A binder for this site on the DUF3168 domain-containing protein from Mycolicibacterium has to meet two kinds of chemistry at once. The strands and loops present a nonpolar patch of alanine, proline, isoleucine and leucine, and alongside it lie arginines, acidic side chains and exposed backbone, all of which are costly to take out of water without a polar partner.

The target sequence, possibly one domain of the protein, is: MTVVAPDVEELAKGCTADALAGQGLSWPVKDRTPDPRPARFVKLIVTGGRKGNLRIAQYLVTARVHTPLGEAAECGRVAREIAGALEWASETDSPVARTNVESCARLDDPDLKETAVYQVVVSWLIAIPV

The starting design is a 91-residue minibinder: HSVPERLLELLSKDLDEEDYDELIELMRELAEEVKEKGNENLYEFIIESIEFLKNDAQDDRDWKKMIRIVLRNWARANGGGSASILRRLNQ

Folding the sequences together gives this model.
């Protein structure tokens, strides 16, 4: 029997996209910066988990919310909404057994002078029979 | 009373010390049923879930969430008769 890692990234992208939709937003949620780069988007990366213990494993969901610099207040608000949605996943019908919000903070990139960036980091304990 | 139905009943109440012991025994019974039906992957998952409950779970919320996850995966794997369990889980 071959054990395959669960697609936690798709789960996290869906959760994030649903949070945005709940705010009336359709910002892209991608695992890399789109080309051409949109003014408003979320870059989402999932790390953690290992083959040897994939059924019940810890993952780290990192979401970077991007807006124009003049919209930094909205960037922060949306980041907090995403953090809340990622945290709430453990209360929904999902394989997310436990969550912790590790950070939700401004993370300006000096190479992106006209962009506001907030970084959300949430740990997910995932339980899936793989 | 079936094992899944009793597990659902316990999810709806405040859990006391005897309830935790009962939950572990019910989870073991569910694992054995699954193993007898040849689903080794789900069996191993339930066993790992029992170890999580005994070693890592911190409160009723952790217990109830893990048991809901197990029941949902059990219901998806077993088919017939499980529709009522899935419906109750979605409530």
């Amino acid at each position: 029997m071959t054990v395959v890692a669960p697609d936690v990234e798709e789960l996290a992208k869906g959760c994030t996209a649903d949070a945005l939709a709940g705010q009336g937003l359709s910002w892209p949620v991608k695992d890399r910066t789109p080309d051409p780069r949109p003014a408003r988007f979320v870059k989402l990366i999932v790390t953690g988990g290992r083959k040897g213990n994939l059924r019940i494993a810890q993952y780290l969901v990192t979401a970077r919310v991007h807006t124009p610099l003049g919209e930094a207040a909205e960037c922060g608000r949306v980041a907090r909404e995403i953090a809340g949605a990622l945290e709430w996943a453990s209360e929904t019908d999902s394989p997310v057994a436990r969550t912790n919000v590790e950070s939700c903070a401004r993370l300006d990139d000096p190479d992106l002078k006209e962009t506001a960036v907030y970084q959300v980091v949430v740990s997910w304990l995932i339980a899936i029979p793989v | 009373h079936s094992v899944p139905e009793r597990l659902l009943e316990l999810l709806s109440k405040d859990l006391d010390e005897e309830d935790y012991d009962e939950l572990i025994e019910l989870m073991r019974e569910l694992a054995e049923e699954v193993k007898e039906k040849g689903n080794e992957n789900l069996y191993e998952f339930i066993i790992e879930s029992i170890e999580f409950l005994k070693n890592d779970a911190q409160d009723d919320r952790d217990w109830k969430k893990m048991i809901r996850i197990v029941l949902r995966n059990w219901a998806r794997a077993n088919g017939g008769g499980s529709a009522s369990i899935l419906r109750r889980l979605n409530q």

The structures here are computed, and every effect on binding is a judgment drawn from a predicted interface, with nothing measured.

The binder engages through helices 3 and 4. Helix 3 runs past target Arg55, the stretch from Leu125 to Pro129, and Arg98. Helix 4 covers much of the target segment from Ser90 to Arg98 and also reaches Ile56, Ala127 and Pro129. Each round edits the best design so far and is compared with it.

## Round 1: Phe45Lys

Predicted affinity after Phe45Lys stands far below that of the starting design. Binder Phe45, on helix 3, rests against target Arg55, Ala127, Ile128 and Pro129, whereas the lysine variant cannot be placed reliably on the target. Lysine probably fails because it brings a positive charge onto a mostly nonpolar surface, next to an arginine. The edit is dropped.

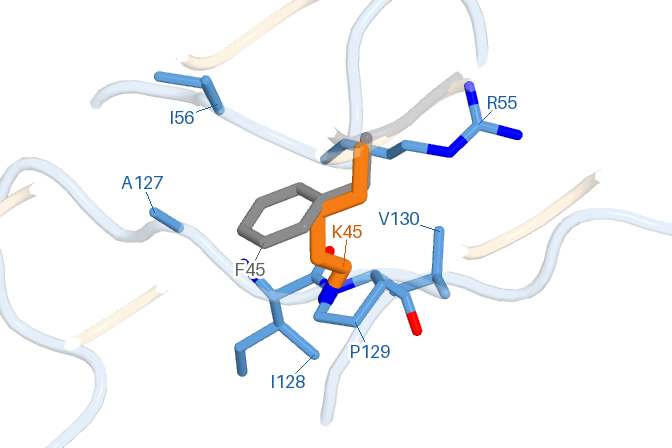
Phe45Lys laid onto the earlier pose, with the old side chain gray, the new one orange, and target residues including Arg55, Ala127, Ile128 and Pro129 blue. Only one of the repeated predictions is pictured each time, with dashes for its possible hydrogen bonds; the discussion ignores those that don't recur across predictions.

## Round 2: Gln58Trp

Gln58Trp likely makes a far poorer binder than the best design so far, according to the prediction. Binder Gln58 sits in the loop between helices 3 and 4 and only grazes target Arg98, yet with tryptophan there no dependable binding mode emerges. So small an original contact does not explain the loss, though the loop may accommodate a bulky ring poorly. Glutamine stays.

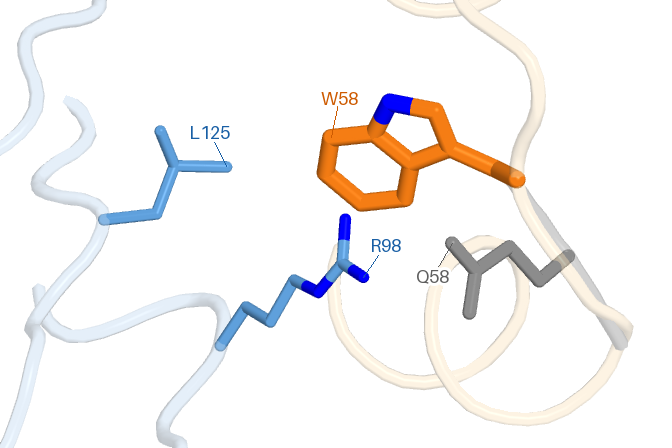
Gln58Trp with target Arg98 and Leu125.

## Round 3: Ile69Tyr

Ile69Tyr is predicted to be strongly unfavorable for binding. From helix 4, binder Ile69 lies against target Pro95, Ala97 and Ala127, and the tyrosine variant has no well-defined position on the target. These small nonpolar residues presumably let the helix approach closely, leaving little room for a long ring with a polar tip. The isoleucine is kept.

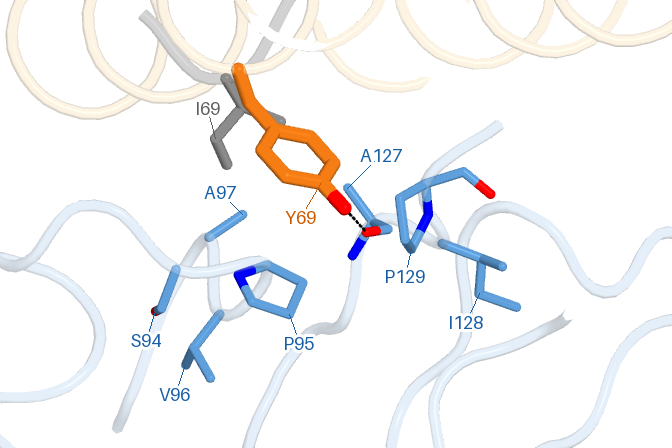
Ile69Tyr with the target surface around Pro95, Ala97 and Ala127.

## Round 4: Asp56Trp

The change is Asp56Trp, and the binder's modelled hold on the target becomes much looser. Binder Asp56, at the end of helix 3, forms a salt bridge with target Arg98. Tryptophan cannot supply that charge, and the resulting complex is too uncertain to read. The lost pairing, the added bulk or both may be responsible, and the edit is discarded.

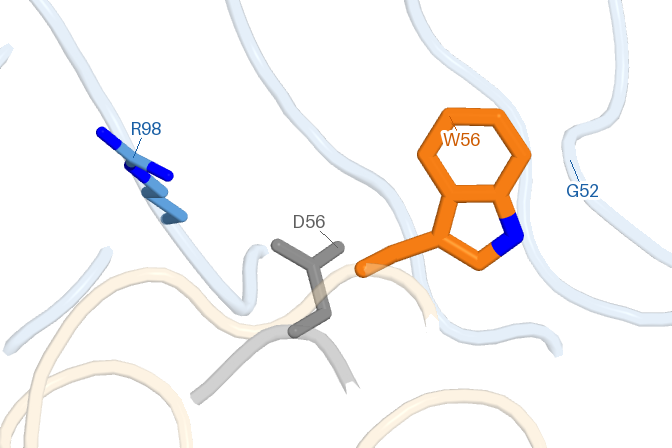
Asp56Trp with target Gly52 and Arg98.

## Round 5: Glu48Arg

Following Glu48Arg, computed affinity decreases sharply relative to the best design so far. Binder Glu48, on helix 3, lies along target Arg55 and forms a salt bridge with it; the variant yields no trustworthy arrangement. A longer, positive side chain facing that arginine is a plausible cause. The starting design remains the reference.

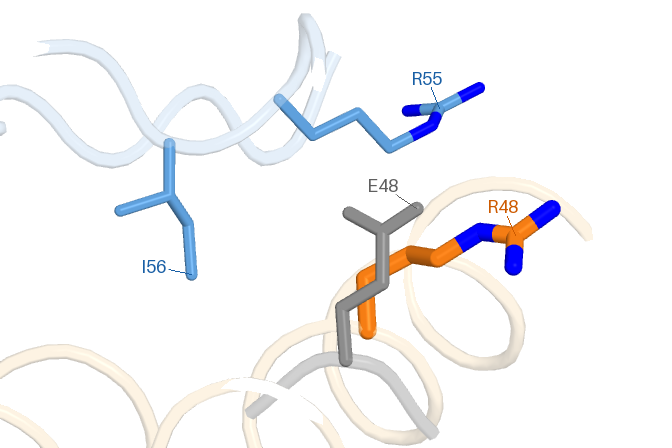
Glu48Arg with target Arg55 and Ile56.

## Round 6: Gln58Arg

Predicted affinity after Gln58Arg stands above that of the best design so far. Where the loop glutamine only brushes target Arg98, binder Arg58 packs against it, bringing two positive charges close together. Arginines can stack through their flat guanidinium groups, and binder Asp56 and Asp62, the acidic partners of target Arg98, may offset the repulsion. Gln58Arg is carried forward.

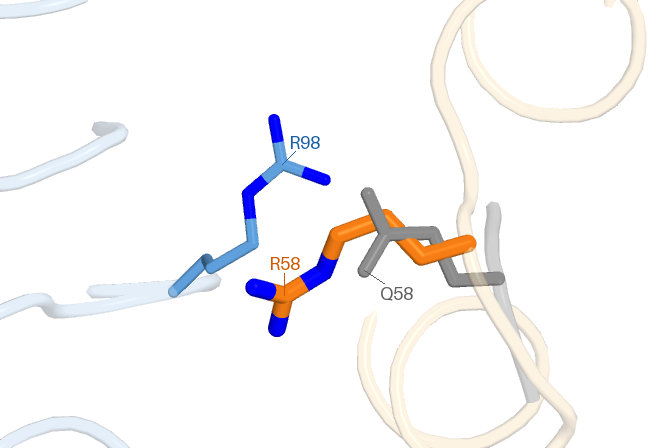
Gln58Arg with target Arg98.

## Round 7: Asp62Glu

With Asp62Glu, the design is expected to be a better binder than the best design so far. This helix 4 position forms a salt bridge with target Arg98 both before and after, so the extra methylene may simply let the charges meet more comfortably.

Contacts also shift elsewhere. Binder Glu48 gains packing against target Ile56 and loses its salt bridge with target Arg55, binder Phe45 loses a contact with target Ile56, and binder Arg61 loses a hydrogen bond to target Ser90. The benefit therefore cannot be traced to one contact. Asp62Glu is carried forward with Gln58Arg.

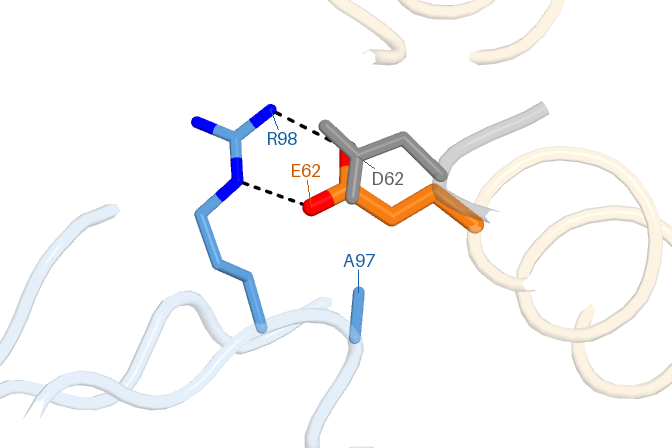
Asp62Glu with target Ala97 and Arg98.

## Round 8: Arg58Trp

Arg58Trp is computed to be highly unfavorable for binding. Like the arginine, the tryptophan leans on target Arg98, but binder Glu48 and Met66 both lose touch with target Ile56, while Glu48 regains its salt bridge to target Arg55. Tryptophan has now fared badly here in two backgrounds, which suggests that a rigid ring in this loop disturbs how the helices sit. Binder Arg58 stays.

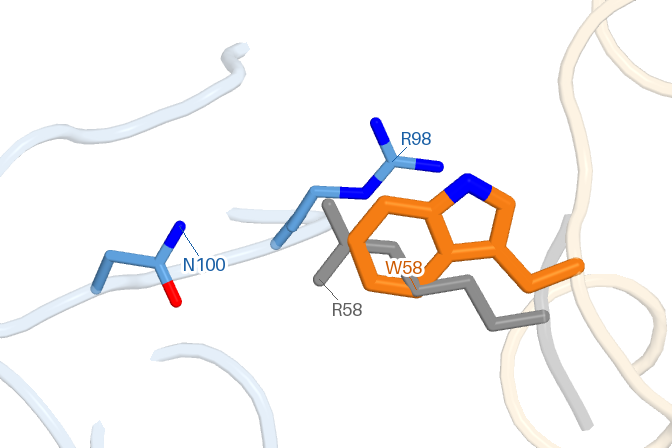
Arg58Trp with target Arg98 and Asn100.

## Round 9: Arg61Lys

The change is Arg61Lys, and the predicted hold on the target is neither appreciably tighter nor looser. Either side chain reaches from helix 4 to lie against target Glu91 and form a salt bridge, so the positive charge appears to matter more than the group carrying it. Binder Glu48 again trades its contact with target Ile56 for the bridge to target Arg55, which suggests that this exchange alone costs little. The design keeps Arg61.

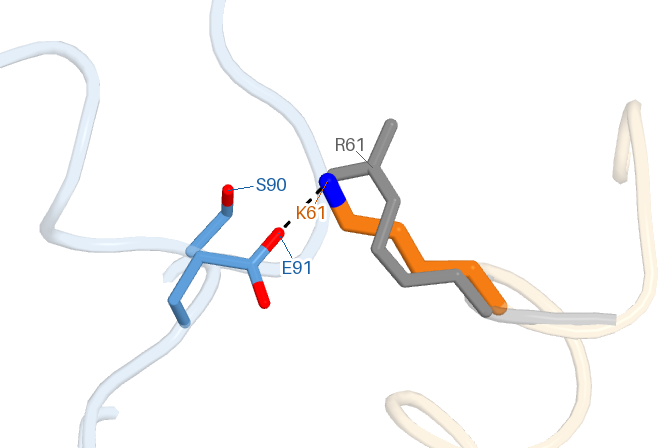
Arg61Lys with target Ser90 and Glu91.

## Round 10: Ala57Asp

Following Ala57Asp, expected affinity decreases greatly against the best design so far. Binder Ala57, in the loop, makes only glancing contact with target Arg98, and the aspartate finds no consistent partner on the target.

Farther away, binder Glu48 loses its packing against target Leu54 and Ile56 and its hydrogen bond to the backbone of target Arg55, though it recovers the salt bridge. Binder Asn41 gains a hydrogen bond to the backbone of target Val130, and binder Glu62 gains packing against target Arg98. One possible reading is that another acid beside binder Asp56 unsettles the loop and shifts helix 3. The alanine is retained.

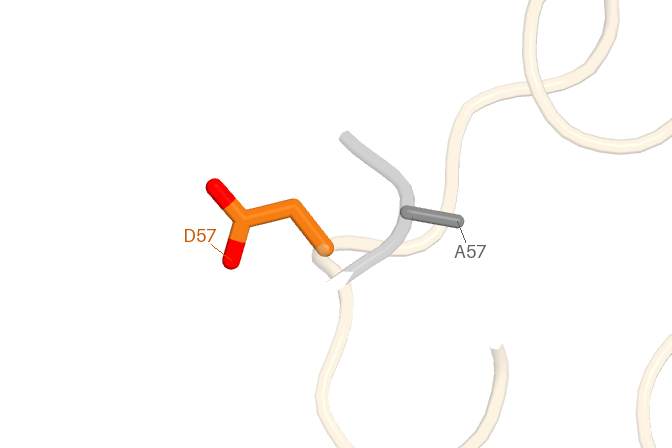
Ala57Asp, with the earlier binder laid onto the new pose and no target residue near enough to be drawn.

## Round 11: Phe52Ile

Modelled affinity after Phe52Ile stands far below that of the best design so far. In that design, Phe52 on helix 3 spans target Ile56, Arg98 and Leu125, while the isoleucine variant settles into no reliable orientation. Isoleucine is also hydrophobic, so what is missing is probably the reach and flat face of the ring. The edit is not kept.

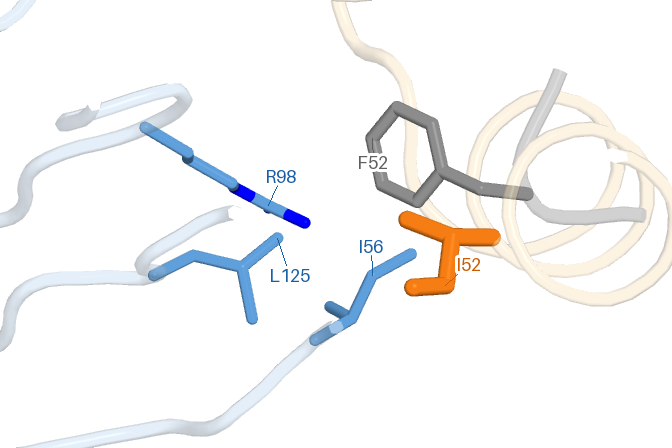
Phe52Ile with target Ile56, Arg98 and Leu125.

## Round 12: Glu48Tyr

Glu48Tyr is predicted to give a much poorer binder than the best design so far. Binder Glu48 fits against target Leu54, Arg55 and Ile56 and hydrogen bonds to the Arg55 backbone. Tyrosine touches target Asn53 and Arg55 instead, without that bond, and binder Met66 loses its contact with target Ile56. Together with round 5, this suggests that the position suits a slim acidic side chain able to engage either the arginine or its backbone. Glutamate stays.

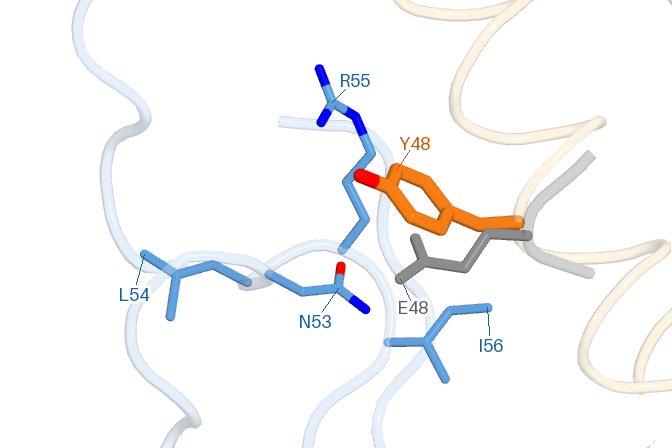
Glu48Tyr with target Asn53, Leu54, Arg55 and Ile56.

## Round 13: Phe52Val

Phe52Val is very unfavorable for predicted binding. It removes the ring that covers target Ile56, Arg98 and Leu125, and no credible complex results. Valine, like isoleucine, is short, branched near the backbone and only modestly suited to a helix, so the two edits plausibly fail for the same reasons. Binder Phe52 is retained.

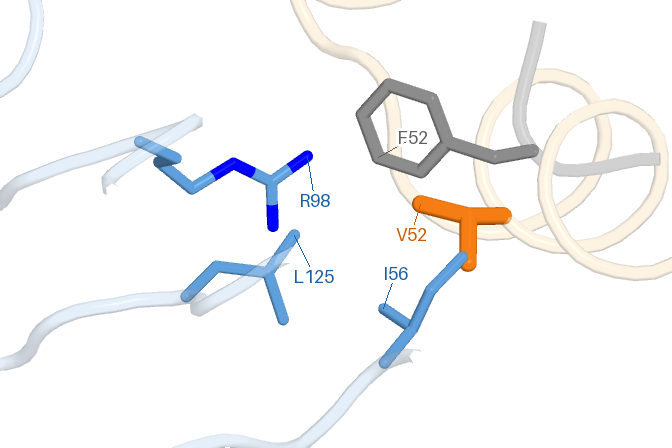
Phe52Val with target Ile56, Arg98 and Leu125.

## Round 14: Ala57Gly/Ile69Met

The change is Ala57Gly/Ile69Met, and the computed hold on the target is far looser. Beforehand, binder Ala57 skims target Arg98 and binder Ile69 sits on target Pro95, Ala97 and Ala127; afterward, the binder's placement is uncertain. Glycine may make the loop too mobile, and methionine may fit the patch less snugly, but neither edit is tested alone and the blame cannot be assigned. Both are dropped.

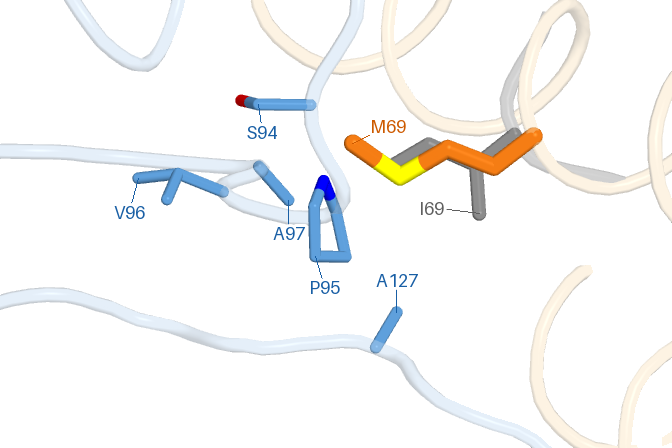
Ile69Met laid onto the earlier pose, with target residues including Pro95, Ala97 and Ala127.

## Round 15: Phe45Ala

Following Phe45Ala, predicted affinity decreases steeply from that of the best design so far. Of the ring's contacts with target Arg55, Ala127, Ile128 and Pro129, alanine preserves only a faint one with Arg55. Binder Glu48 and Met66 also come away from target Ile56. Since no charge is introduced this time, the position appears to need nonpolar bulk in its own right. The edit is set aside.

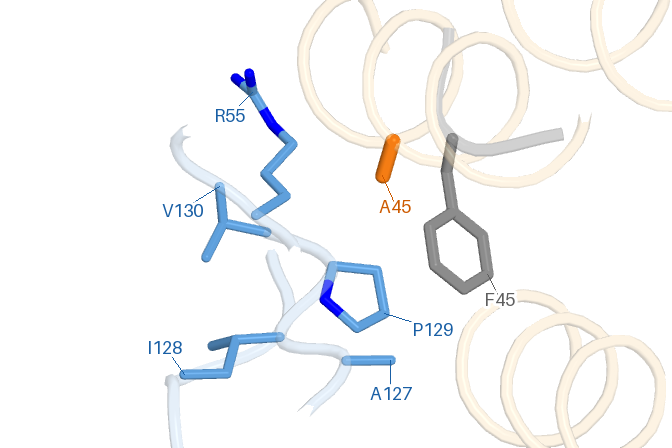
Phe45Ala with target Arg55 and Ala127 through Val130.

## Round 16: Phe45Leu/Glu48Arg

Expected affinity after Phe45Leu/Glu48Arg stands far below that of the best design so far. Binder Leu45 touches target Arg55 and Val130, leaving the stretch from Ala127 to Pro129 that phenylalanine covers. Binder Arg48 still meets target Arg55 but lacks the glutamate's backbone hydrogen bond and its packing against target Leu54 and Ile56. Binder Asn41 and Glu44 gain packing against target Arg55.

Glu48Arg is damaging alone in round 5 and is the likelier culprit, although this pair cannot show what the leucine contributes. The variant is not carried forward.

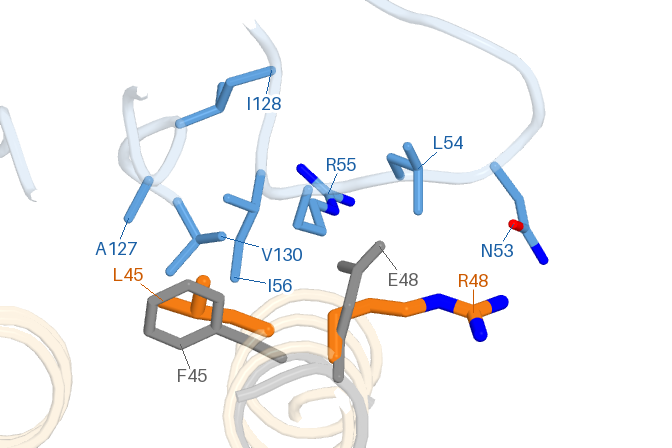
Phe45Leu/Glu48Arg with target residues including Leu54, Arg55, Ile56, Ala127 and Val130.

## Round 17: Phe45Leu/Asn73Tyr

Phe45Leu/Asn73Tyr is predicted to make a better binder than the best design so far. With binder Glu48 in place, Leu45 keeps the phenylalanine's contacts with target Arg55, Ala127, Ile128 and Pro129. On helix 4, where binder Asn73 touches only target Pro129, Tyr73 lies against target Ala127 and Pro129 and hydrogen bonds to the Ala127 backbone. Binder Glu44 exchanges its salt bridge with target Arg55 for packing, and binder Ile69 loses contact with target Ala127.

The tyrosine's added contacts are a reasonable explanation, and the smaller leucine may make room for it, but the gain belongs to the pair because neither edit is isolated. Both are kept.

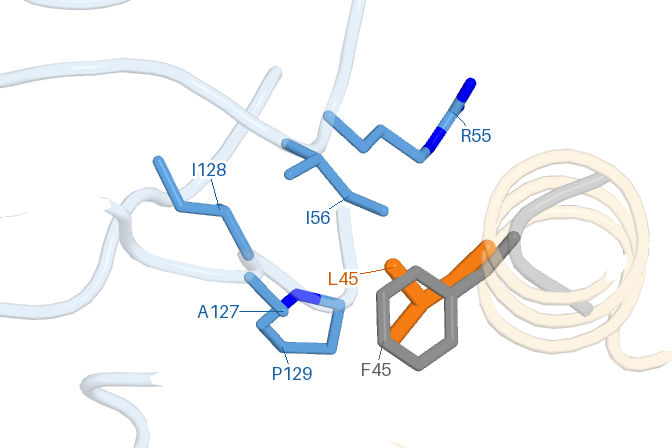
Phe45Leu with target Arg55, Ile56, Ala127, Ile128 and Pro129.

## The design and the site

The best design overall carries Phe45Leu/Gln58Arg/Asp62Glu/Asn73Tyr. It is predicted to bind far better than the starting design, and its interface is modelled with confidence.

Its sequence is: HSVPERLLELLSKDLDEEDYDELIELMRELAEEVKEKGNENLYELIIESIEFLKNDARDDREWKKMIRIVLRYWARANGGGSASILRRLNQ

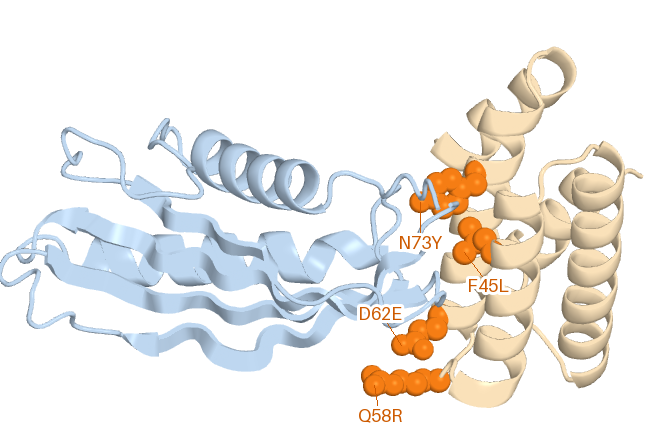
The whole final complex, with the target pale blue, the binder pale orange and the side chains that differ from the start as orange spheres.

The predictions favor well-fitted nonpolar side chains over the target's hydrophobic patch. Binder position 45 needs substantial hydrophobic bulk against target Ala127 to Pro129, supplied by phenylalanine or, better, by leucine paired with binder Tyr73, which also bonds to the target backbone. Binder position 52 favors phenylalanine against target Leu125, and position 69 does best with isoleucine over target Pro95 and Ala97.

Around that patch, the predictions favor specific polar partners. Glutamate at binder position 48 follows target Leu54 to Ile56 and hydrogen bonds to the backbone there. Target Arg98 is best served by binder Asp56 and Glu62, with Arg58 alongside, while target Glu91 accepts either arginine or lysine at binder position 61. Binder Asn41, Glu44, Lys65, Met66 and Arg72 also contact the target, but their preferences are untested.

The predictions argue against lysine or alanine at binder position 45, arginine or tyrosine at 48, short branched residues at 52, tryptophan at 56 or 58, aspartate at 57 and tyrosine at 69, as well as the Ala57Gly/Ile69Met pair. The binder's loop deserves as much care as its helices, since positions with almost no target contact can still change predicted binding greatly.